# Side-chain replacements in a nanobody against a Streptomyces DUF7848 protein

The target is a DUF7848 domain-containing protein from Streptomyces, possibly one domain of it: MTRESYAFRRFRVQADEEPDAETITATMQCAVCGQTGPTVEATKERTPEAQGKAALEAQKVAASWVETHQKDEREHFTFRLMVGLPYRLVPGEWQ

The starting nanobody, numbered sequentially rather than by an antibody scheme: QVQLVESGGGLVQAGGSLRLSCAASGFTLSTATNHWYRQAPGKEREWVAAIYSGNGNTHYADSVKGRFTISRDNAKNTVYLQMNSLKPEDTAVYYCNVREYEGGQLRKSYWGQGTQVTVSA

In silico complex, binder last:
Amino acid sequence: MTRESYAFRRFRVQADEEPDAETITATMQCAVCGQTGPTVEATKERTPEAQGKAALEAQKVAASWVETHQKDEREHFTFRLMVGLPYRLVPGEWQ
Amino acid sequence: QVQLVESGGGLVQAGGSLRLSCAASGFTLSTATNHWYRQAPGKEREWVAAIYSGNGNTHYADSVKGRFTISRDNAKNTVYLQMNSLKPEDTAVYYCNVREYEGGQLRKSYWGQGTQVTVSA
Repeated sequence: MTRESYAFRRFRVQADEEPDAETITATMQCAVCGQTGPTVEATKERTPEAQGKAALEAQKVAASWVETHQKDEREHFTFRLMVGLPYRLVPGEWQ
Repeated sequence: QVQLVESGGGLVQAGGSLRLSCAASGFTLSTATNHWYRQAPGKEREWVAAIYSGNGNTHYADSVKGRFTISRDNAKNTVYLQMNSLKPEDTAVYYCNVREYEGGQLRKSYWGQGTQVTVSA
């Protein structure tokens, strides 16, 4: 391994747009008992606008589990929607 | 027991075509993003194509764009890679891959055993 000890690179945390990145995910969780519904993957899109719409659609699908859970746990009324956004460190400017 | 089985590889002359299949059992492919990867001798495994859950949008590596097409038949629980205009540099073992999430966490990544594609000059 070549050590470049005299050259430092700043890194930025940014949305992971690599082809092998994890997908944006949505998962509904009961806030009373902690049980989760299925994790839903958003379709990967090519523009930020389309990606936002796909992420919202995934969230809507994940949220449909609330009805399913309530049939089993009629007194559980609070939920949290968990969204997984993939991020990656990328090289920034050389210092 | 999740199992992914690739098939359809073989020997083909440059310019030819092959269609790879990845049949899944124990996992419903339409619920996840389905990937194809490949690994040539002496090289790292590289991503080739994906078909995403939901509307089935597709993405391709630049080296295969316009020549390869990924598709999925949900009734057969099978993902395909149609490879046209094959070049010797496409020679590799091709793998299909899916990722399973539970509670928002990546639970497991599943891989097939691979199918060999050899493209002769």

All structures and binding effects here are computed, and would need experiments to confirm them.

## CDR3 and the target's glutamates

The first mutant, Glu100Leu + Tyr101Trp, has higher predicted affinity than the starting nanobody. In CDR3, Trp101 lies against target Thr25, Thr39 and Glu41 as the tyrosine did, and adds a hydrogen bond to Glu41, for which its indole NH is well suited. Neither residue at position 100 touches the target consistently.

The pose also shifts: binder Tyr37 and Trp47 reach target Asp20, binder Ser53 hydrogen-bonds to target Glu41, and binder Tyr52 leaves target Thr43. The two replacements cannot be credited separately. Both are kept in the reference, the best design so far, on which each new mutant is built and against which it is judged.

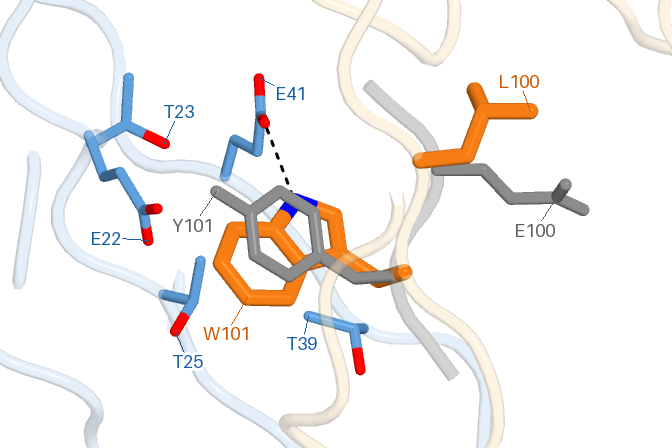
Tyr101Trp and Glu100Leu near target Thr25, Thr39 and Glu41, with old side chains in gray, new ones in orange and target residues in blue. Throughout, dashed lines are the polar contacts of just the one model drawn; the discussion ignores those that don't recur across predictions.

Arg107Tyr makes the modelled interaction much weaker. In the reference, this CDR3 arginine rests against target Glu22 and forms a salt bridge with it, while the mutant has no reliable pose. Tyrosine is uncharged, so the missing ion pair is a likely cause. Arg107 stays.

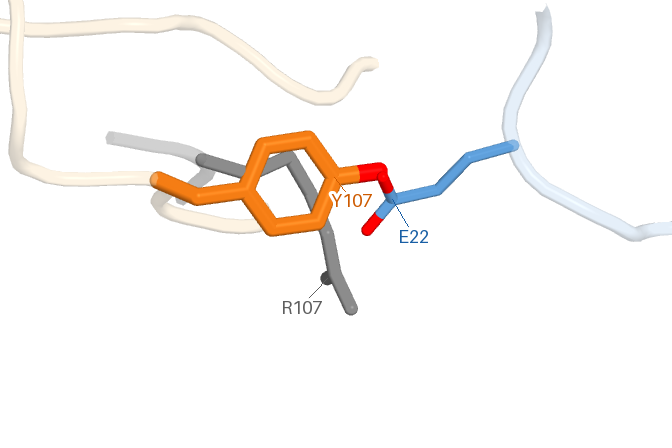
Arg107Tyr with target Glu22.

## CDR1 and CDR2 along target residues 41 to 46

Thr33Tyr + Asn57Tyr gives a predicted loss. In CDR1, position 33 trades its hydrogen bond to target Glu41 for one to the backbone of target Ala21. In CDR2, position 57 leaves the backbone of target Lys44 to lie against and hydrogen-bond with target Arg46. Binder Arg99 and Arg107 gain polar contacts, but binder Gln105 loses its hydrogen bonds to target Thr25, Thr27 and Gly84. The new contacts apparently do not repay those given up, and the pair is dropped.

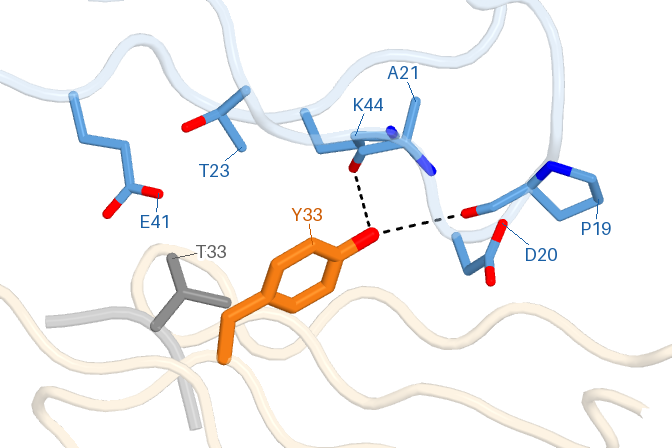
Thr33Tyr among target Asp20, Ala21, Thr23 and Glu41.

With Ala32Pro, predicted affinity is essentially unchanged. Alanine and proline alike only graze target Glu41, which suggests that this CDR1 side chain contributes little. Binder Ser53 and Trp101 each lose a contact with Glu41, and binder Gln105 one with target Gly84, at no evident cost. The reference keeps alanine.

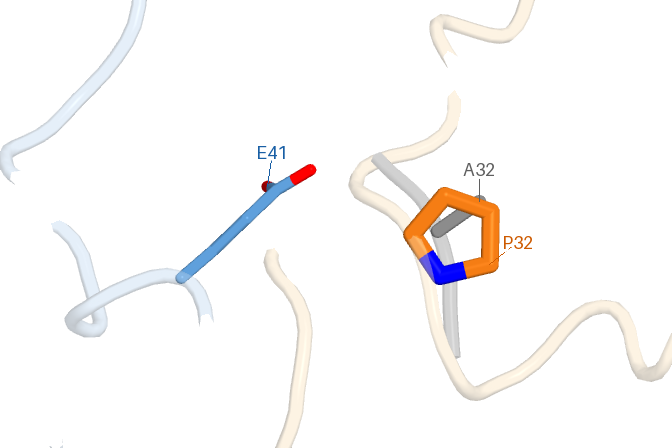
Ala32Pro beside target Glu41.

Ala32Leu + Tyr52Arg brings a large predicted loss and is discarded. The model cannot place this mutant with confidence. Ala32 is peripheral, but the ring of Tyr52 in CDR2 rests on target Thr23 and Lys44. Arginine would remove that flat surface and bring a positive charge near the lysine, a plausible cause, although the leucine may also contribute.

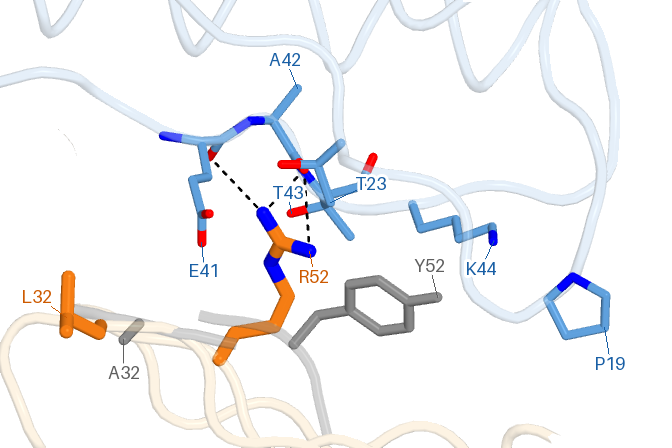
Tyr52Arg and Ala32Leu with target Thr23, Glu41, Thr43 and Lys44.

Asn57Ala leaves the modelled interaction about as strong as before. The hydrogen bond to the backbone of target Lys44 disappears, and alanine makes no lasting contact, while binder Tyr37 gains packing on target Asp20. That bond seems dispensable, perhaps because water can replace it. With no advantage to alanine, Asn57 remains.

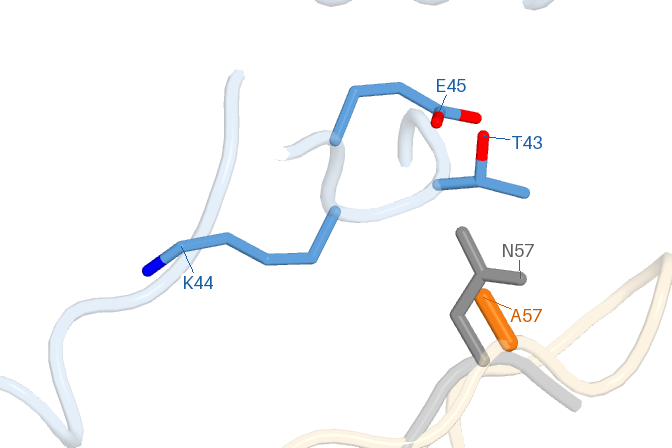
Asn57Ala near target Thr43, Lys44 and Glu45.

## CDR3 and its neighbors around target Thr39, Asp20 and Glu41

Predicted affinity is far lower for Gly104Met. The backbone of this CDR3 glycine hydrogen-bonds to target Thr39, and with methionine no dependable pose emerges. Glycine allows close approach and backbone angles that other residues find costly, and either property may matter here. The glycine is retained.

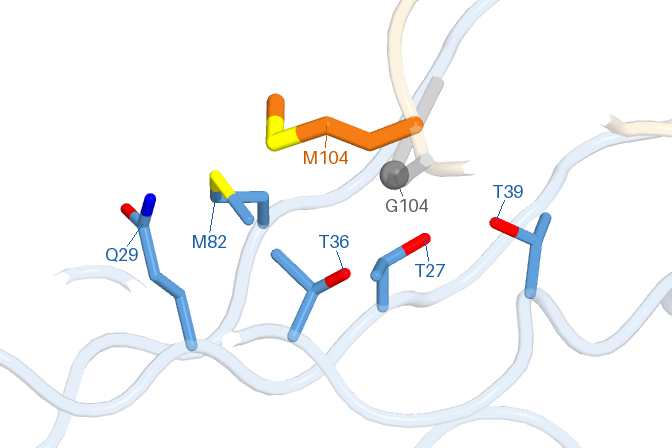
Gly104Met near target Thr27, Thr36, Thr39 and Met82.

Thr33Leu + Arg99Pro also weakens the modelled interaction greatly and is set aside. In the reference, Thr33 hydrogen-bonds to target Glu41, and Arg99 in CDR3 to the backbone of target Asp20. Neither new side chain can donate a hydrogen bond, and proline also constrains the loop. The pose becomes uncertain, and either replacement could be responsible.

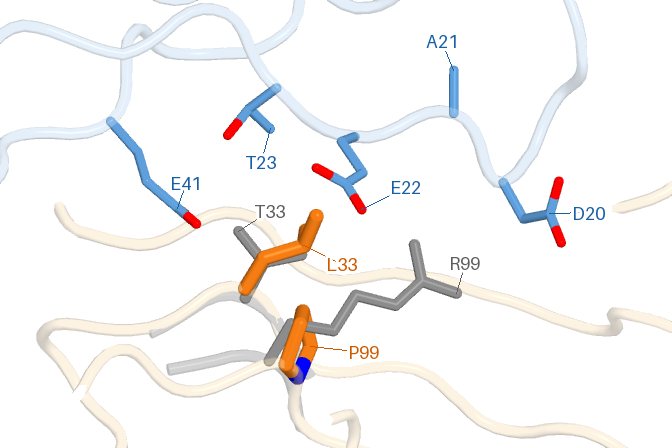
Thr33Leu and Arg99Pro laid onto the reference pose, with target Asp20, Glu22 and Glu41.

Arg99Gly alone produces a large predicted loss. Removing the side chain takes away the arginine's reach to target Asp20, and no convincing pose remains. This suggests that Arg99, which stays, is an anchor, supplying hydrogen-bond donors and positive charge to an acidic loop.

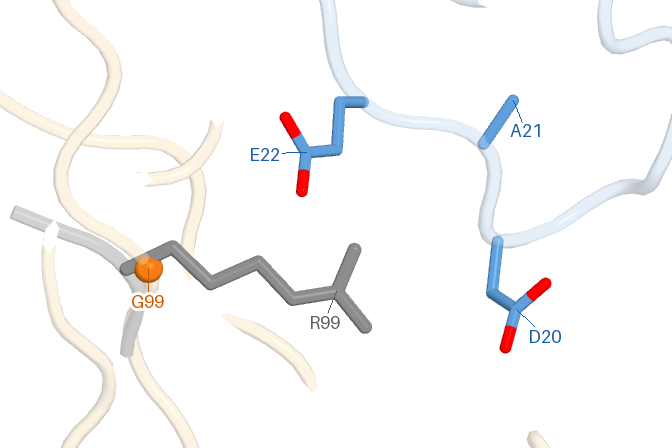
Arg99Gly laid onto the reference pose, beside target Asp20, Ala21 and Glu22.

For Ser53Asn + Arg99Asn, predicted affinity is again much lower, and neither replacement is kept. The reference's hydrogen bonds from Ser53 in CDR2 to target Glu41 and from Arg99 to target Asp20 give way to an unresolved pose. Asparagine is polar, but shorter than arginine and neutral. Losing Arg99 could explain the result, so little is learned about position 53.

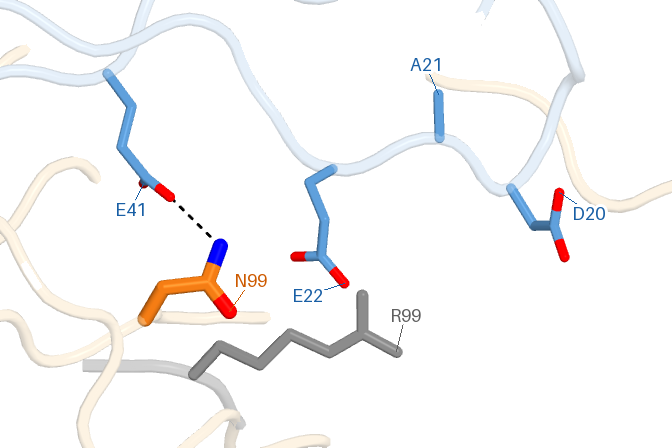
Arg99Asn with target Asp20, Ala21, Glu22 and Glu41.

Thr33Ile + His59Gln makes the modelled interaction far weaker and is rejected. Isoleucine is branched like threonine but lacks a hydroxyl to offer target Glu41, while His59 in CDR2 only brushes target Arg46. The mutant has no trustworthy pose. The missing hydroxyl is the more obvious suspect, though the pairing prevents a firm conclusion.

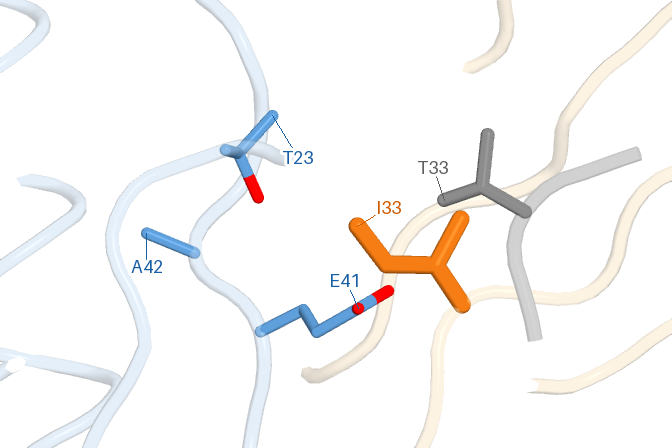
Thr33Ile near target Thr23, Glu41 and Ala42.

A large predicted loss follows Tyr52Arg + Gly104Tyr, leaving the reference unchanged. The mutant removes the ring lying on target Thr23 and Lys44 and adds bulk where the binder's backbone meets target Thr39. No pose is well supported. Since methionine at 104 suffices for such a loss, this pair cannot establish what Arg52 does.

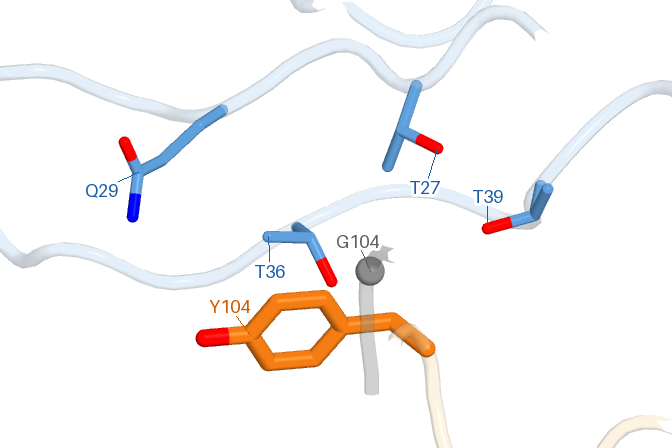
Gly104Tyr near target Thr27, Gln29, Thr36 and Thr39.

Trp101Arg lowers predicted affinity sharply and is not adopted. Arginine might seem a natural partner for target Glu41, but tryptophan both hydrogen-bonds to that residue and covers target Thr25 and Thr39. Without it, the nanobody finds no reliable placement. A broad aromatic face, which the original tyrosine also offers, probably matters more here than charge.

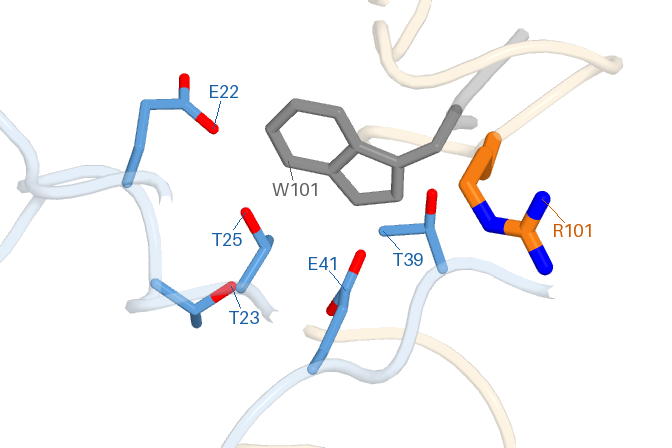
Trp101Arg among target Glu22, Thr25, Thr39 and Glu41.

With Thr33Arg + Trp101His, the modelled interaction is much weaker, so both are discarded. Thr33 and Trp101 each hydrogen-bond to target Glu41 in the reference, and although both new side chains could do so in principle, the pose is poorly defined. Histidine may be too small to cover the target's threonines, or arginine too long for threonine's place.

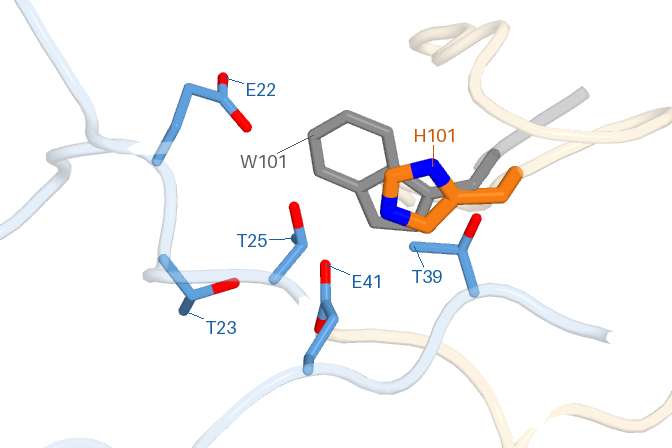
Trp101His with target Thr23, Thr25, Thr39 and Glu41.

Asn55Ser + Gly104Ile leads to a large predicted loss and goes no further. Asn55 in CDR2 lies against target Thr43, and serine shortens it, while isoleucine puts a branched side chain at the backbone contact with target Thr39. The model settles on no clear pose. The earlier single replacement at 104 makes isoleucine the likelier cause.

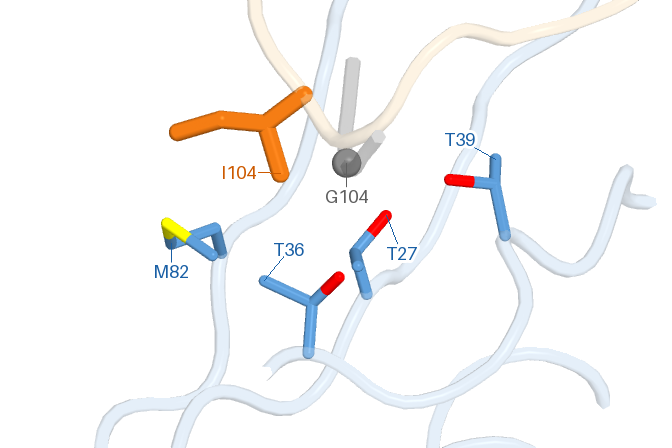
Gly104Ile near target Thr27, Thr36, Thr39 and Met82.

Gly104Phe by itself has far lower predicted affinity. Again, the backbone hydrogen bond to target Thr39 gives way to an uncertain pose. Flexible, branched and aromatic side chains have all accompanied losses here, consistent with a tight space or a turn that needs glycine, which stays.

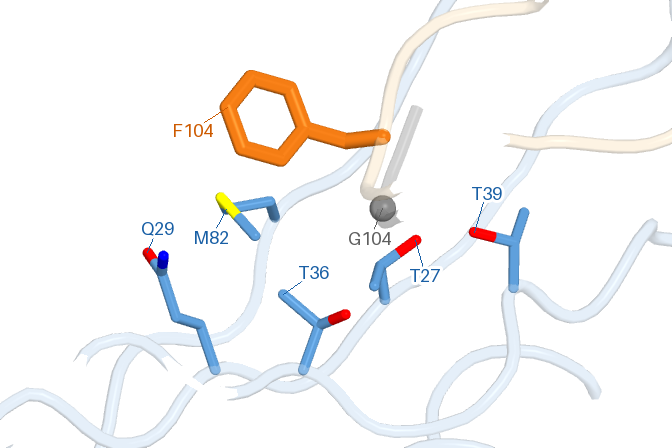
Gly104Phe with target Thr27, Gln29, Thr39 and Met82.

## CDR2 and CDR3 at the target's charged loops

Asn55Leu + His59Trp makes the modelled interaction stronger. Where histidine only skims target Arg46, Trp59 spreads across target Lys44, Glu45 and Arg46, whose long side chains offer carbon surface that suits an indole ring. Leu55 gives up the asparagine's contact with target Thr43 and finds no stable substitute. Binder Tyr37 gains packing on target Asp20, and the backbone of binder Gly104 a hydrogen bond to target Thr36. The contacts point toward tryptophan, but neither replacement is tested alone. Both enter the reference.

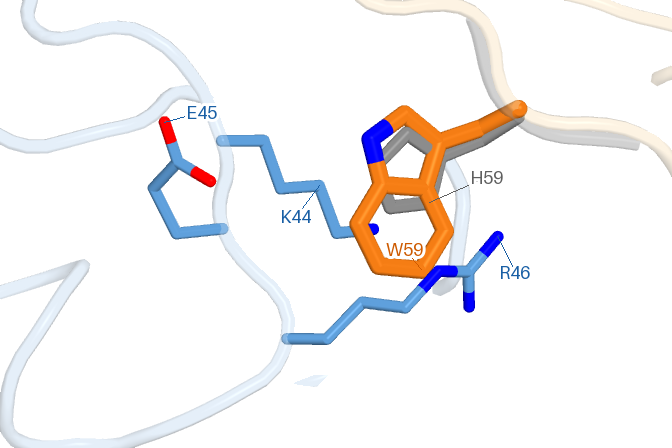
His59Trp alongside target Lys44, Glu45 and Arg46.

Arg99Leu causes a large predicted loss. In the updated reference, Arg99 forms both a salt bridge with target Asp20 and a hydrogen bond to its backbone. Leucine can make neither, and the mutant lacks a credible pose. Hydrophobic bulk appears to be no substitute for the charged group, so arginine is kept.

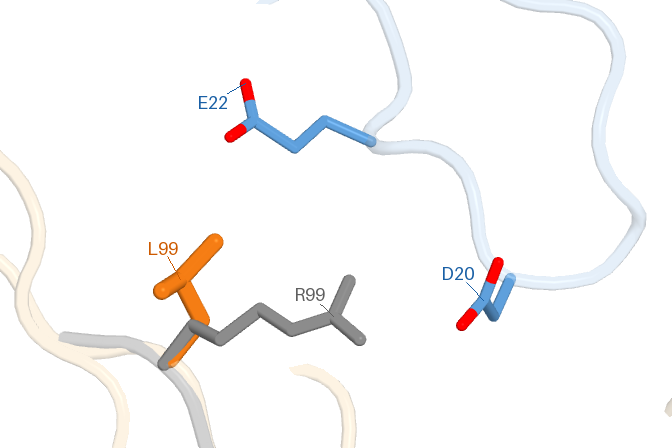
Arg99Leu laid onto the reference pose, near target Asp20 and Glu22.

Predicted affinity is higher with Ser53Arg, which becomes the reference. Serine makes one hydrogen bond to target Glu41. Arginine lies along target Val40 and Glu41, hydrogen-bonds to the Glu41 backbone and reaches a salt bridge with Glu57 in a target helix. Binder Tyr52 regains target Thr43, and binder Trp59 bonds to the backbone of target Lys44.

The arginine's length and charge seem to outweigh three lost contacts: binder His35 with target Asp20, the hydrogen bond from binder Trp101 to target Glu41, and that from binder Gly104 to target Thr36.

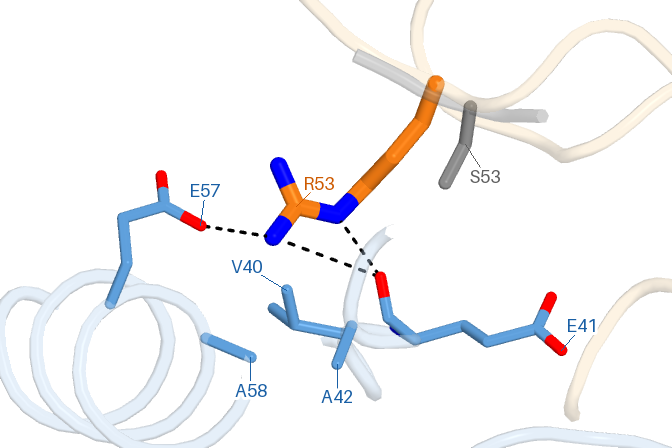
Ser53Arg with target Val40, Glu41 and Glu57.

## The interface as a whole

The best design carries Ser53Arg + Asn55Leu + His59Trp + Glu100Leu + Tyr101Trp. Its predicted affinity is far higher than that of the starting nanobody, and its interface is modelled with moderate confidence.

Its sequence is: QVQLVESGGGLVQAGGSLRLSCAASGFTLSTATNHWYRQAPGKEREWVAAIYRGLGNTWYADSVKGRFTISRDNAKNTVYLQMNSLKPEDTAVYYCNVRLWEGGQLRKSYWGQGTQVTVSA

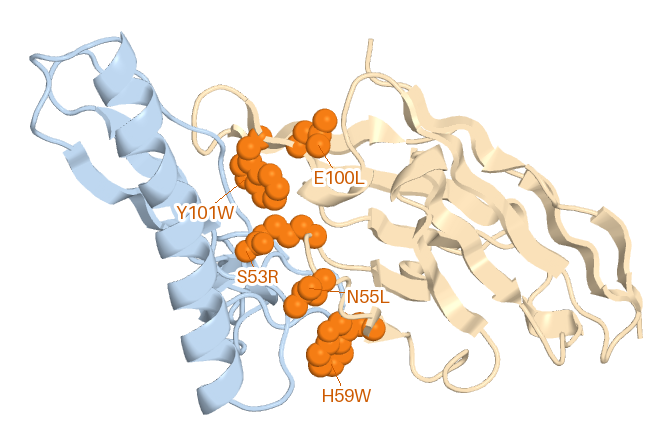
The final complex, with the target in pale blue, the nanobody in pale orange and side chains that differ from the start as orange spheres.

The predictions favor arginines placed to reach the target's acidic residues: binder Arg99 at Asp20, Arg107 at Glu22 and Arg53 at Glu57. They also favor broad aromatic side chains, with binder Trp101 over target Thr25, Thr39 and Glu41, and, on less direct evidence, binder Trp59 and Tyr52 along target residues 43 to 46. Glycine is preferred at binder position 104, where the backbone meets target Thr39, although other small residues are untested.

Binder Thr33, with its hydrogen bond to target Glu41, looks worth preserving, but it is only ever replaced in pairs. Binder Gln105 bonds to target Thr25 and Thr27, and framework Tyr37 and Trp47 meet target Asp20, though none of these is varied. Binder positions 32 and 57 tolerate proline and alanine respectively, and the leucines at 55 and 100 make no persistent contact.

The predictions argue against removing the charge at binder positions 99 or 107, adding bulk at 104, or trading the large ring at 101 for arginine. On this target, positive charge appears to help where it can reach an acidic partner without displacing aromatic packing.